The target is a bacterial class I SAM-dependent methyltransferase.

Target sequence: MKKMDDIKEYETHLEMYLDVPKGGVGAEIGVCKGVNAVHLWHITKPSKLYLCDIWNEPKLPVRPHSAPELWYDDHEKLVGNIFTDEISSGQVELHREYGGNFLFTLENNSLDWVYIDALHDYNSVSIEIRGALPKVKRGGIIMGHDYVSHPQVWRTGVIRAVNEAIQRGKMRMIGITIQIYPSWMCEVL

Starting nanobody, numbered sequentially along the chain: QVQLQESGGGLVQAGGSLRLSCAASGNTSSIDIMGWYRQAPGKEREFVAGILFRYTINADSVKGRFTISRDNAKNTVYLQMNSLKPEDTAVYYCAAEDDELGLVYWGQGTQVTVSS

Folding the sequences together gives this model.
């Protein structure tokens, strides 16, 4: 008999991160200028953090403002500066690579959690979820951003990719935020 | 919505110092990054310095002369400007970014004039 589990609703992604186990090995796929990486580092306090992005070009704003970004010229260099000490100690690693390729290089069951927010089309998110599933420990966390099907958001494949993995019995949703661009959190089964 | 109020601008002799302040109010819990930009007459607005938690970065043109800092209890960011040069003359704008929404909020600006 299957248990029915409630999905916890969070006001913000930062509140959601408080429920991610501290001290684990984590990875962020899609880093950009490192804002979320700093939040994950500070809140989840990982023993090891992988930061993976291709860092090709500055992203266009999704929202209506076209204001210049802070620290806009080289996001990989910016993230490297942010985490200078942690990279030197080996606690943080930067990987300039596509998420699926990077995840493939890891040992199975080596991660406690993965955060996915690189490309948001169905194929890219599916590749990243499928890549993460064998690398994240059973009972570990796969989470991400943009669980939304909004007409003005050209990243509309996240819901489909996440729900497909849940439908296949690979993971179950345990958390979601009520923000305009919801973050989602799943437990690996 | 976030509102930003700059202060501390003024006229100063070359080689002098000023300290700018930017107080944030409103729904500030969503602000990830704060920073300073400047705009001289006839030029585009350019990045000066930024802060995310304890991590800071300065534009090359002000490195070693300007220091950004933040007082989280007061929701205030500061720009300490030392060894000022006439080319630092500009309107200085405080900026705050909500990275989740991709929104940038701007202050109204404060004039800094550095005389020879």
């Amino acid at each position: 008999m299957k248990k029915m589990d409630d999905i916890k609703e969070y006001e913000t992604h930062l509140e959601m991160y408080l429920d991610v186990p501290k001290g684990g090995v984590g990875a962020e796929i899609g880093v950009c200028k490192g804002v979320n990486a700093v939040h994950l580092w500070h809140i989840t306090k990982p023993s090891k953090l992988y930061l993976c992005d291709i860092w090709n070009e500055p992203k266009l704003p999704v929202r209506p403002h076209s204001a210049p970004e802070l620290w806009y010229d080289d996001h990989e260099k910016l993230v490297g500066n942010i985490f200078t000490d942690e990279i030197s100690s080996g606690q943080v690693e930067l990987h300039r690579e596509y998420g699926g390729n990077f995840l493939f290089t890891l040992e199975n069951n080596s991660l406690d959690w993965v955060y996915i927010d690189a490309l948001h089309d169905y194929n890219s998110v599916s590749i990243e979820i499928r890549g993460a599933l064998p690398k994240v420990k059973r009972g570990g966390i796969i989470m991400g951003h943009d669980y939304v099907s909004h007409p003005q958001v050209w990243r509309t494949g996240v819901i489909r990719a996440v729900n497909e993995a849940i439908q296949r019995g690979k993971m179950r949703m345990i958390g979601i935020t009520i923000q305009i661009y919801p973050s989602w959190m799943c437990e690996v089964l | 919505q976030v509102q930003l109020q700059e202060s501390g601008g003024g006229l100063v002799q070359a080689g002098g110092s000023l300290r700018l302040s930017c107080a944030a109010s409103g729904n500030t819990s969503s602000i990830d990054i704060m920073g300073w930009y400047r705009q001289a007459p006839g030029k585009e607005r350019e990045f000066v310095a930024g802060i995310l938690f304890r991590y800071t970065i300065n534009a090359d043109s002000v490195k070693g002369r300007f220091t950004i800092s933040r007082d989280n209890a007061k929701n205030t960011v500061y720009l300490q400007m030392n060894s000022l040069k006439p080319e630092d003359t500009a309107v200085y704008y405080c900026a705050a970014e909500d990275d989740e929404l991709g929104l940038v909020y701007w202050g109204q600006g404060t004039q800094v004039t550095v005389s020879s």

Every structure and every effect described here comes from computation, not measurement.

The first variant changes the binder's aspartate 99 and glutamate 100, both in CDR3, to tyrosine, and predicted binding is essentially unchanged. Tyr99 lies against the target's Lys33 and Val35 but gives up the aspartate's salt bridge to Lys33. Tyr100 keeps the glutamate's contacts with the target's His13 and His145 and adds hydrogen bonds to Gln179 and the Tyr181 backbone. Gains and losses may cancel, and the starting design remains the incumbent.

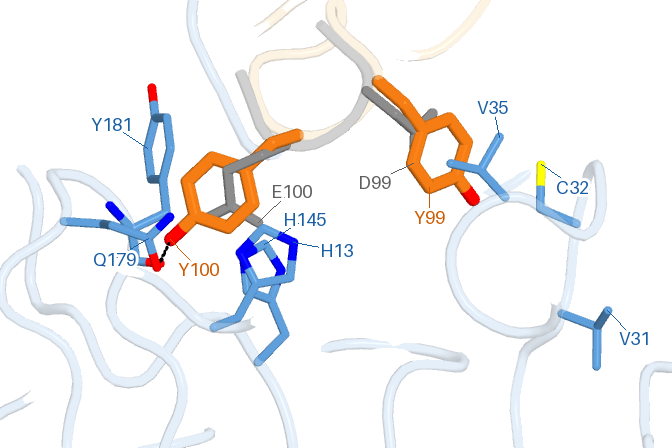
Aspartate 99 and glutamate 100 to tyrosine near the target's His13, Val35, His145 and Tyr181, with old side chains gray, new ones orange and target residues blue. Only one of the repeated predictions is pictured each time, with dashes for its possible hydrogen bonds; a bond that most other predictions lack is treated as absent in the text.

Isoleucine 57 to phenylalanine in CDR2, together with glutamate 100 to tyrosine, is predicted to bind more tightly. The isoleucine touched the target's Trp71 and Leu78, whereas the phenylalanine meets Leu78 and Ile82, a hydrophobic helix surface well suited to a ring. Tyr100 again reaches the target's Gln179 and Tyr181, now also hydrogen bonding to Ser183, while the binder's Asp99 is left in place. Either edit could be responsible, and both enter the new incumbent.

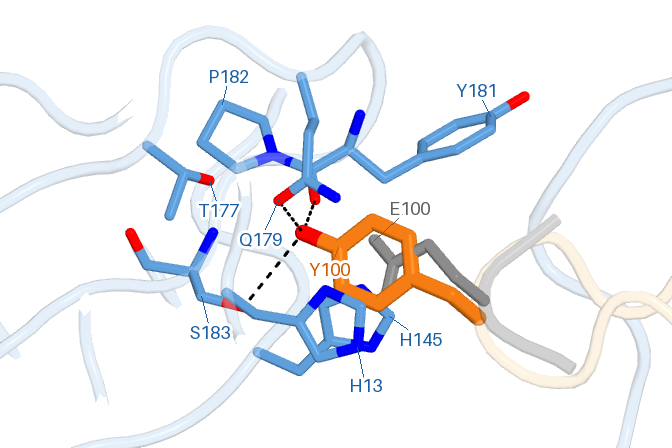
Glutamate 100 to tyrosine, with the target's His13, His145, Gln179, Tyr181 and Ser183.

Next come phenylalanine 53 to methionine and arginine 54 to lysine in CDR2, with glycine 102 to tyrosine in CDR3, a combination the calculation favors. Met53 keeps the contact with the target's Val38 and also reaches His42, which Lys54, like the arginine, only grazes. Gly102 offered a backbone hydrogen bond to the target's Ala67; the tyrosine instead rests against His145 and Tyr181 and hydrogen bonds to Asp146. An aromatic side chain with a polar tip suits that mixed site, although its share of the gain is not isolated. All three edits are carried forward.

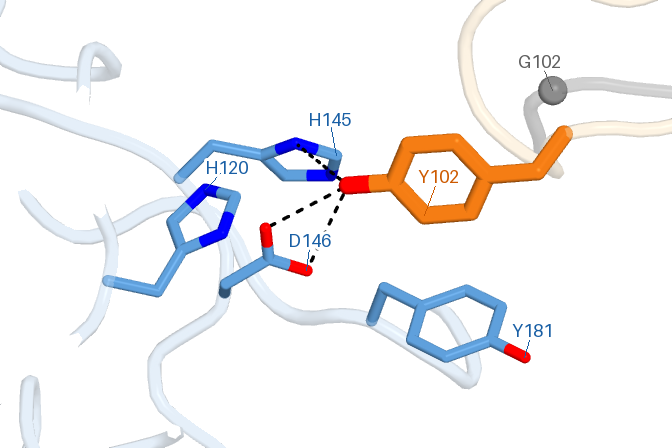
Glycine 102 to tyrosine among the target's His120, His145, Asp146 and Tyr181.

Isoleucine 33 to threonine in CDR1, paired with leucine 52 to lysine in CDR2, is predicted to diminish binding sharply. No reliable pose emerges, so only the old contacts can guide us. In the incumbent, Ile33 touches the target's Lys33, Val35 and Trp71, and Leu52 covers Val35 and Val38. Bringing a hydroxyl and a positive charge onto this largely hydrophobic patch is plausibly costly, and the edits are dropped.

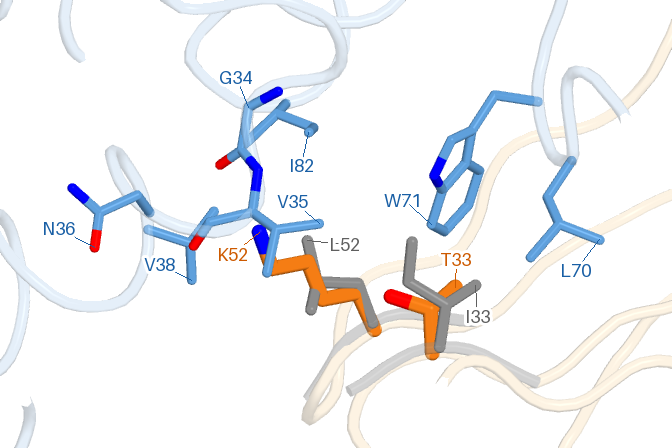
Leucine 52 to lysine and isoleucine 33 to threonine, laid onto the incumbent's pose near the target's Val35, Val38 and Trp71.

The calculation strongly disfavors a variant combining glycine 50 to lysine and tyrosine 55 to valine in CDR2 with valine 104 to isoleucine in CDR3. Tyr55 spanned the target's Val38, His42 and Ile82 and hydrogen bonded to His42, but the valine reaches only Asn81 and Ile82. Lys50 finds no consistent partner where the glycine sat close to the target's Trp71, and Ile104 merely brushes the loop around Ala67. The shortened reach at 55 is one likely cost, and the incumbent stays.

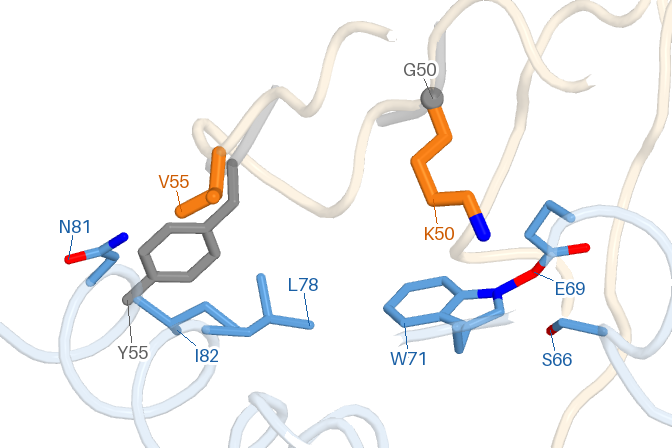
Tyrosine 55 to valine and glycine 50 to lysine, with the old binder laid onto the new pose near the target's Trp71, Asn81 and Ile82.

With isoleucine 33 to glycine and leucine 101 to phenylalanine, the nanobody is predicted to bind far more weakly. The complex cannot be modelled with confidence. Glycine removes the side chain that lay against the target's Lys33, Val35 and Trp71, presumably leaving a gap. Leu101, in CDR3, touched the target's Tyr181, and whether a ring there adds to the damage cannot be told from this pair. Neither edit is kept.

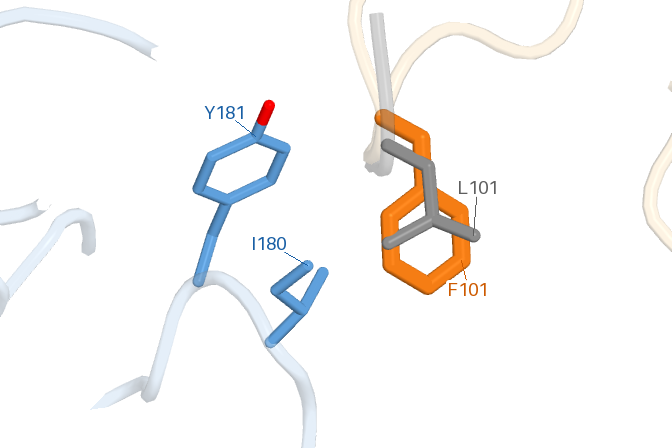
Leucine 101 to phenylalanine beside the target's Ile180 and Tyr181.

Leucine 52 to tyrosine plus aspartate 99 to phenylalanine is predicted to destabilize the complex severely, again leaving no trustworthy pose. Phenylalanine cannot make the salt bridge from Asp99 to the target's Lys33, but the similar tyrosine was tolerated in the first variant. Suspicion therefore falls more on position 52, where the space against the target's Val35 and Val38 may fit a leucine and not a long, rigid ring. The incumbent is retained.

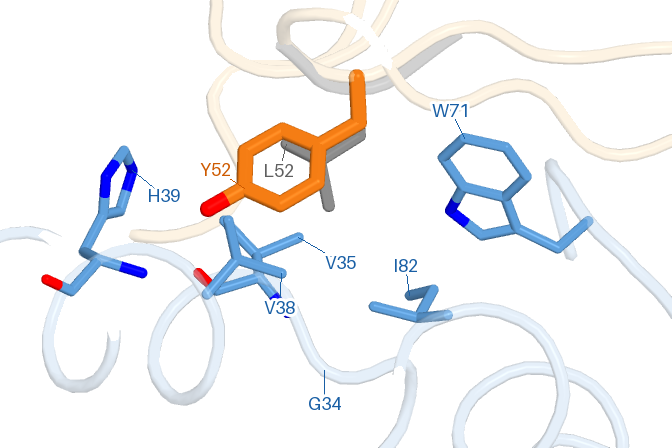
Leucine 52 to tyrosine, laid onto the incumbent's pose near the target's Val35, Val38 and Trp71.

Changing tyrosine 55 to aspartate and phenylalanine 57 to tryptophan gives weaker predicted binding. Asp55 keeps only the contact with the target's Ile82, losing Val38 and His42, and a carboxylate is a poor partner for an isoleucine. Trp57 stays on the target's Leu78 but exchanges Trp71 and Ile82 for Tyr72. Both edits seem to loosen the cover over this hydrophobic surface, and both are discarded.

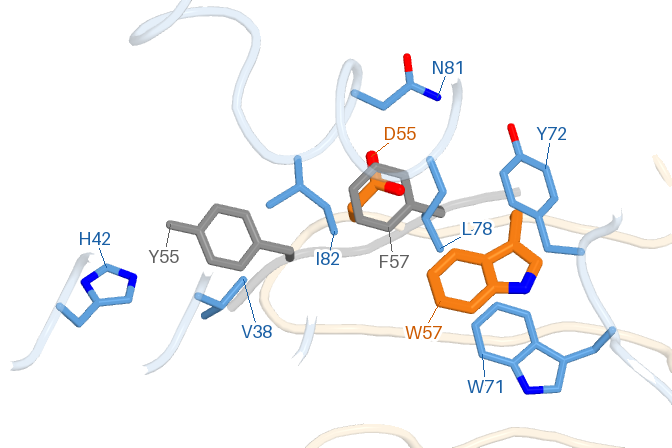
Tyrosine 55 to aspartate and phenylalanine 57 to tryptophan, with the target's Val38, His42, Trp71, Tyr72, Leu78 and Ile82.

In CDR3, tyrosine 100 to serine and tyrosine 102 to valine together are heavily disfavored by the calculation. The variant has no dependable pose. In the incumbent both rings lean on the target's His145, with Tyr100 hydrogen bonding to Gln179 and Ser183 and Tyr102 to Asp146. Serine and valine are probably too short to span those distances, and the tyrosines remain.

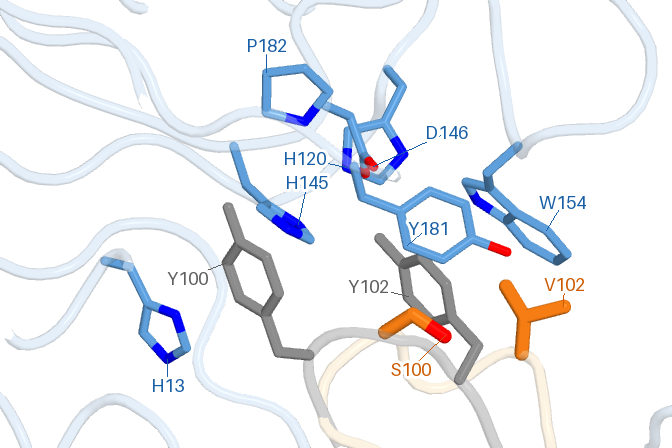
Tyrosine 100 to serine and tyrosine 102 to valine near the target's His13, His145, Asp146 and Tyr181.

Another variant takes isoleucine 33 to glycine, isoleucine 51 to tyrosine and glutamate 97 to methionine, and it is predicted to bind much more weakly. Its placement on the target is uncertain. Besides losing the hydrophobic contacts of Ile33, it removes the charge with which Glu97, in CDR3, pairs with the target's Lys33. Ile51, in CDR2, had no regular contact with the target, so any effect there may be indirect. The incumbent holds.

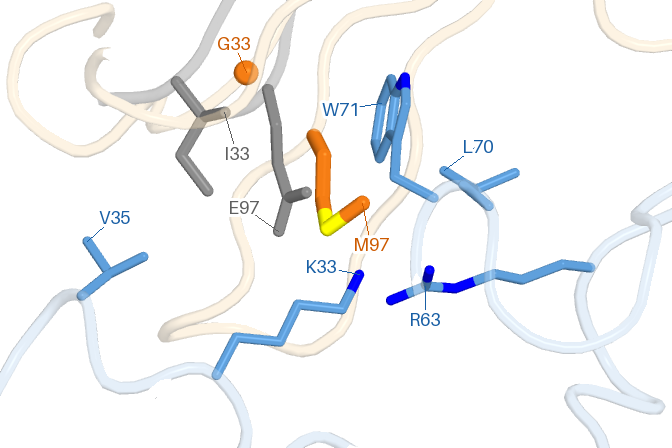
Glutamate 97 to methionine and isoleucine 33 to glycine, with the target's Lys33, Val35, Leu70 and Trp71.

Aspartate 32 to alanine in CDR1, made alongside aspartate 99 to serine, is predicted to diminish binding greatly. Asp32 hydrogen bonded to the target's His39, Asp99 paired with Lys33, and both lay against Val35. The smaller replacements make neither polar interaction and scarcely reach the valine. They apparently remove contacts without offering anything in return, and are not adopted.

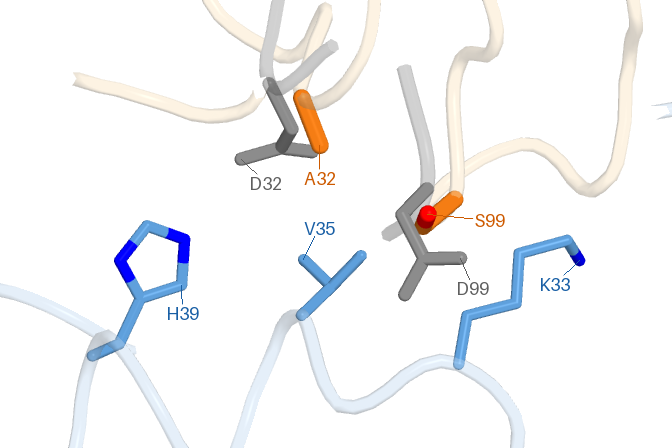
Aspartate 32 to alanine and aspartate 99 to serine beside the target's Lys33, Val35 and His39.

When aspartate 99 to serine is paired with leucine 101 to phenylalanine, the calculation disfavors the result. Phe101 broadens the leucine's contact with the target's Tyr181 to include Gln179 and Ile180. Ser99 still touches the target's Val35 but no longer engages Lys33. The extra surface at 101 does not appear to repay that loss, so the incumbent is unchanged.

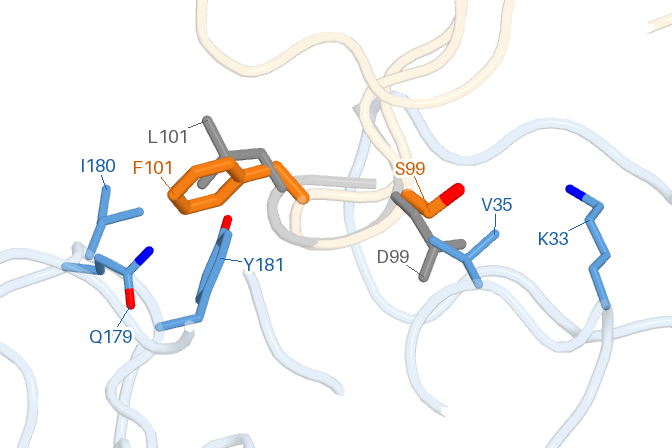
Leucine 101 to phenylalanine and aspartate 99 to serine, with the target's Lys33, Val35, Gln179, Ile180 and Tyr181.

Tyrosine 55 to leucine with alanine 59 to valine, both in CDR2, is predicted to destabilize the complex. Leu55 retains the target's Ile82 but loses Val38 and the hydrogen bond to His42, and the binder's Phe57 slips off Ile82. Position 59 makes no lasting contact in either form. Hydrophobicity alone seems insufficient at 55, and the pair is set aside.

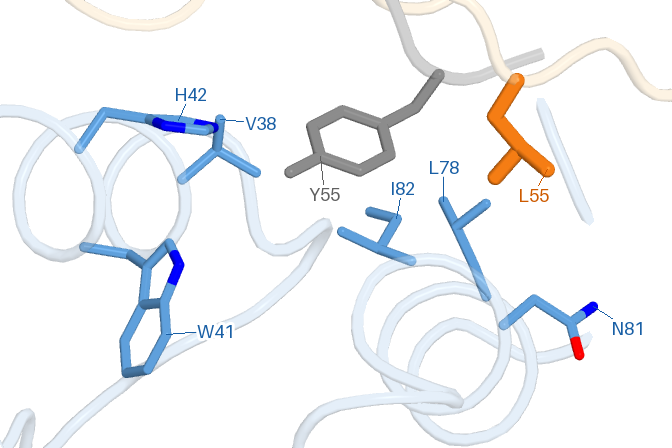
Tyrosine 55 to leucine near the target's Val38, His42 and Ile82.

Aspartate 98 to phenylalanine and aspartate 99 to tyrosine, neighbors in CDR3, are predicted to boost binding. Tyr99 trades the salt bridge for packing against the target's Lys33 and Val35, where a ring can cover the lysine's hydrocarbon stem as serine cannot. The binder's Tyr100 leaves the target's Gln179 and hydrogen bonds to Asn36 and His39, while Asp32 gives up its own bond to His39. Neither residue at 98 holds a steady target contact, so the contacts do not explain its role; it may reshape the loop. This variant becomes the incumbent.

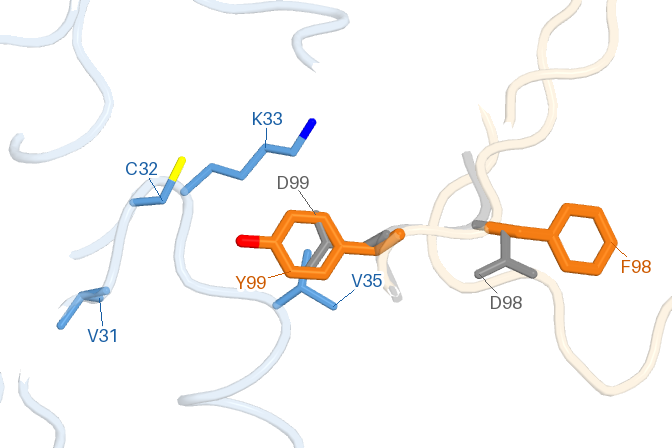
Aspartate 99 to tyrosine and aspartate 98 to phenylalanine, with the target's Val31, Cys32, Lys33 and Val35.

Tyrosine 55 to phenylalanine and phenylalanine 57 to tyrosine yield a variant predicted to bind far more weakly. The pair simply moves a hydroxyl from one ring to the other. Phe55 still touches the target's Val38 and Ile82 but cannot hydrogen bond to His42, while Tyr57 keeps Leu78 and loses Trp71 and Ile82. The hydroxyl appears useful beside the histidine and unwelcome on the hydrophobic patch, although the two effects are not separated. The incumbent stands.

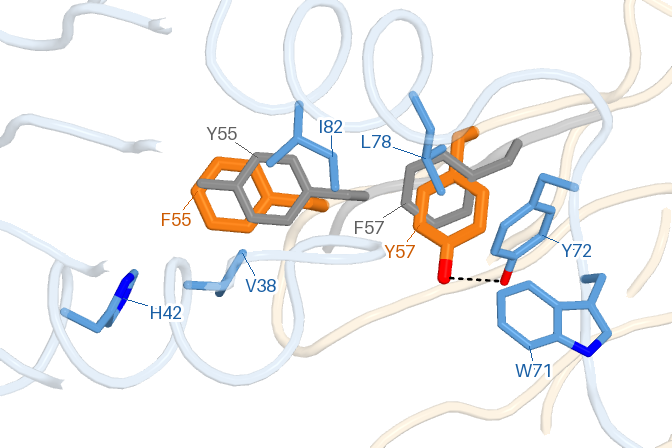
Tyrosine 55 to phenylalanine and phenylalanine 57 to tyrosine among the target's Val38, His42, Trp71, Leu78 and Ile82.

The best design overall is that incumbent, which differs from the start by Met53, Lys54, Phe57, Phe98, Tyr99, Tyr100 and Tyr102. The calculation favors it by a wide margin over the starting nanobody, with moderate confidence in the modelled interface.

Final sequence: QVQLQESGGGLVQAGGSLRLSCAASGNTSSIDIMGWYRQAPGKEREFVAGILMKYTFNADSVKGRFTISRDNAKNTVYLQMNSLKPEDTAVYYCAAEFYYLYLVYWGQGTQVTVSS

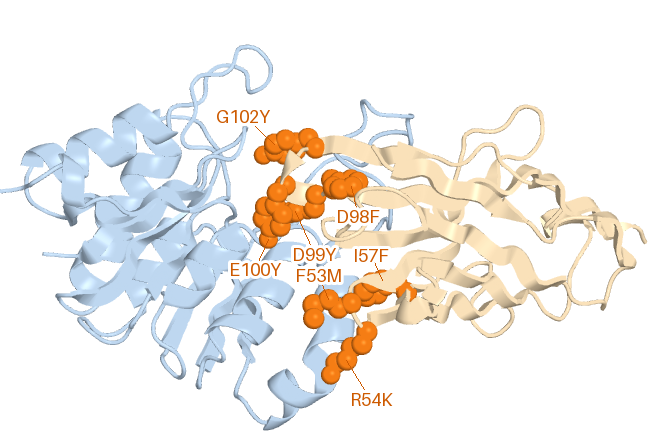
The whole final complex, with the target pale blue, the binder pale orange and the side chains that differ from the start as orange spheres.

For this target, the predictions favor hydrophobic cover over Val35, Val38, Trp71, Leu78 and Ile82, supplied by the binder's aliphatic Ile33 and Leu52, along with Met53 and a plain phenyl ring at 57. Position 55 does best as tyrosine, which both lies on that surface and hydrogen bonds to the target's His42. In CDR3 they favor tyrosines at 100 and 102, flanking the target's His145 and bonding to Asn36, His39 and Asp146. The target's Lys33 is best met by the binder's Glu97 together with an aspartate at 99 or, better, a tyrosine there accompanied by Phe98.

The predictions argue against small or polar residues at binder position 33, charge or extra bulk at 52, any of the replacements tried at 55, tyrosine or tryptophan at 57, and short side chains at 32 and 99 or at 100 and 102. Because the edits came in groups, each of these preferences is an inference from combinations.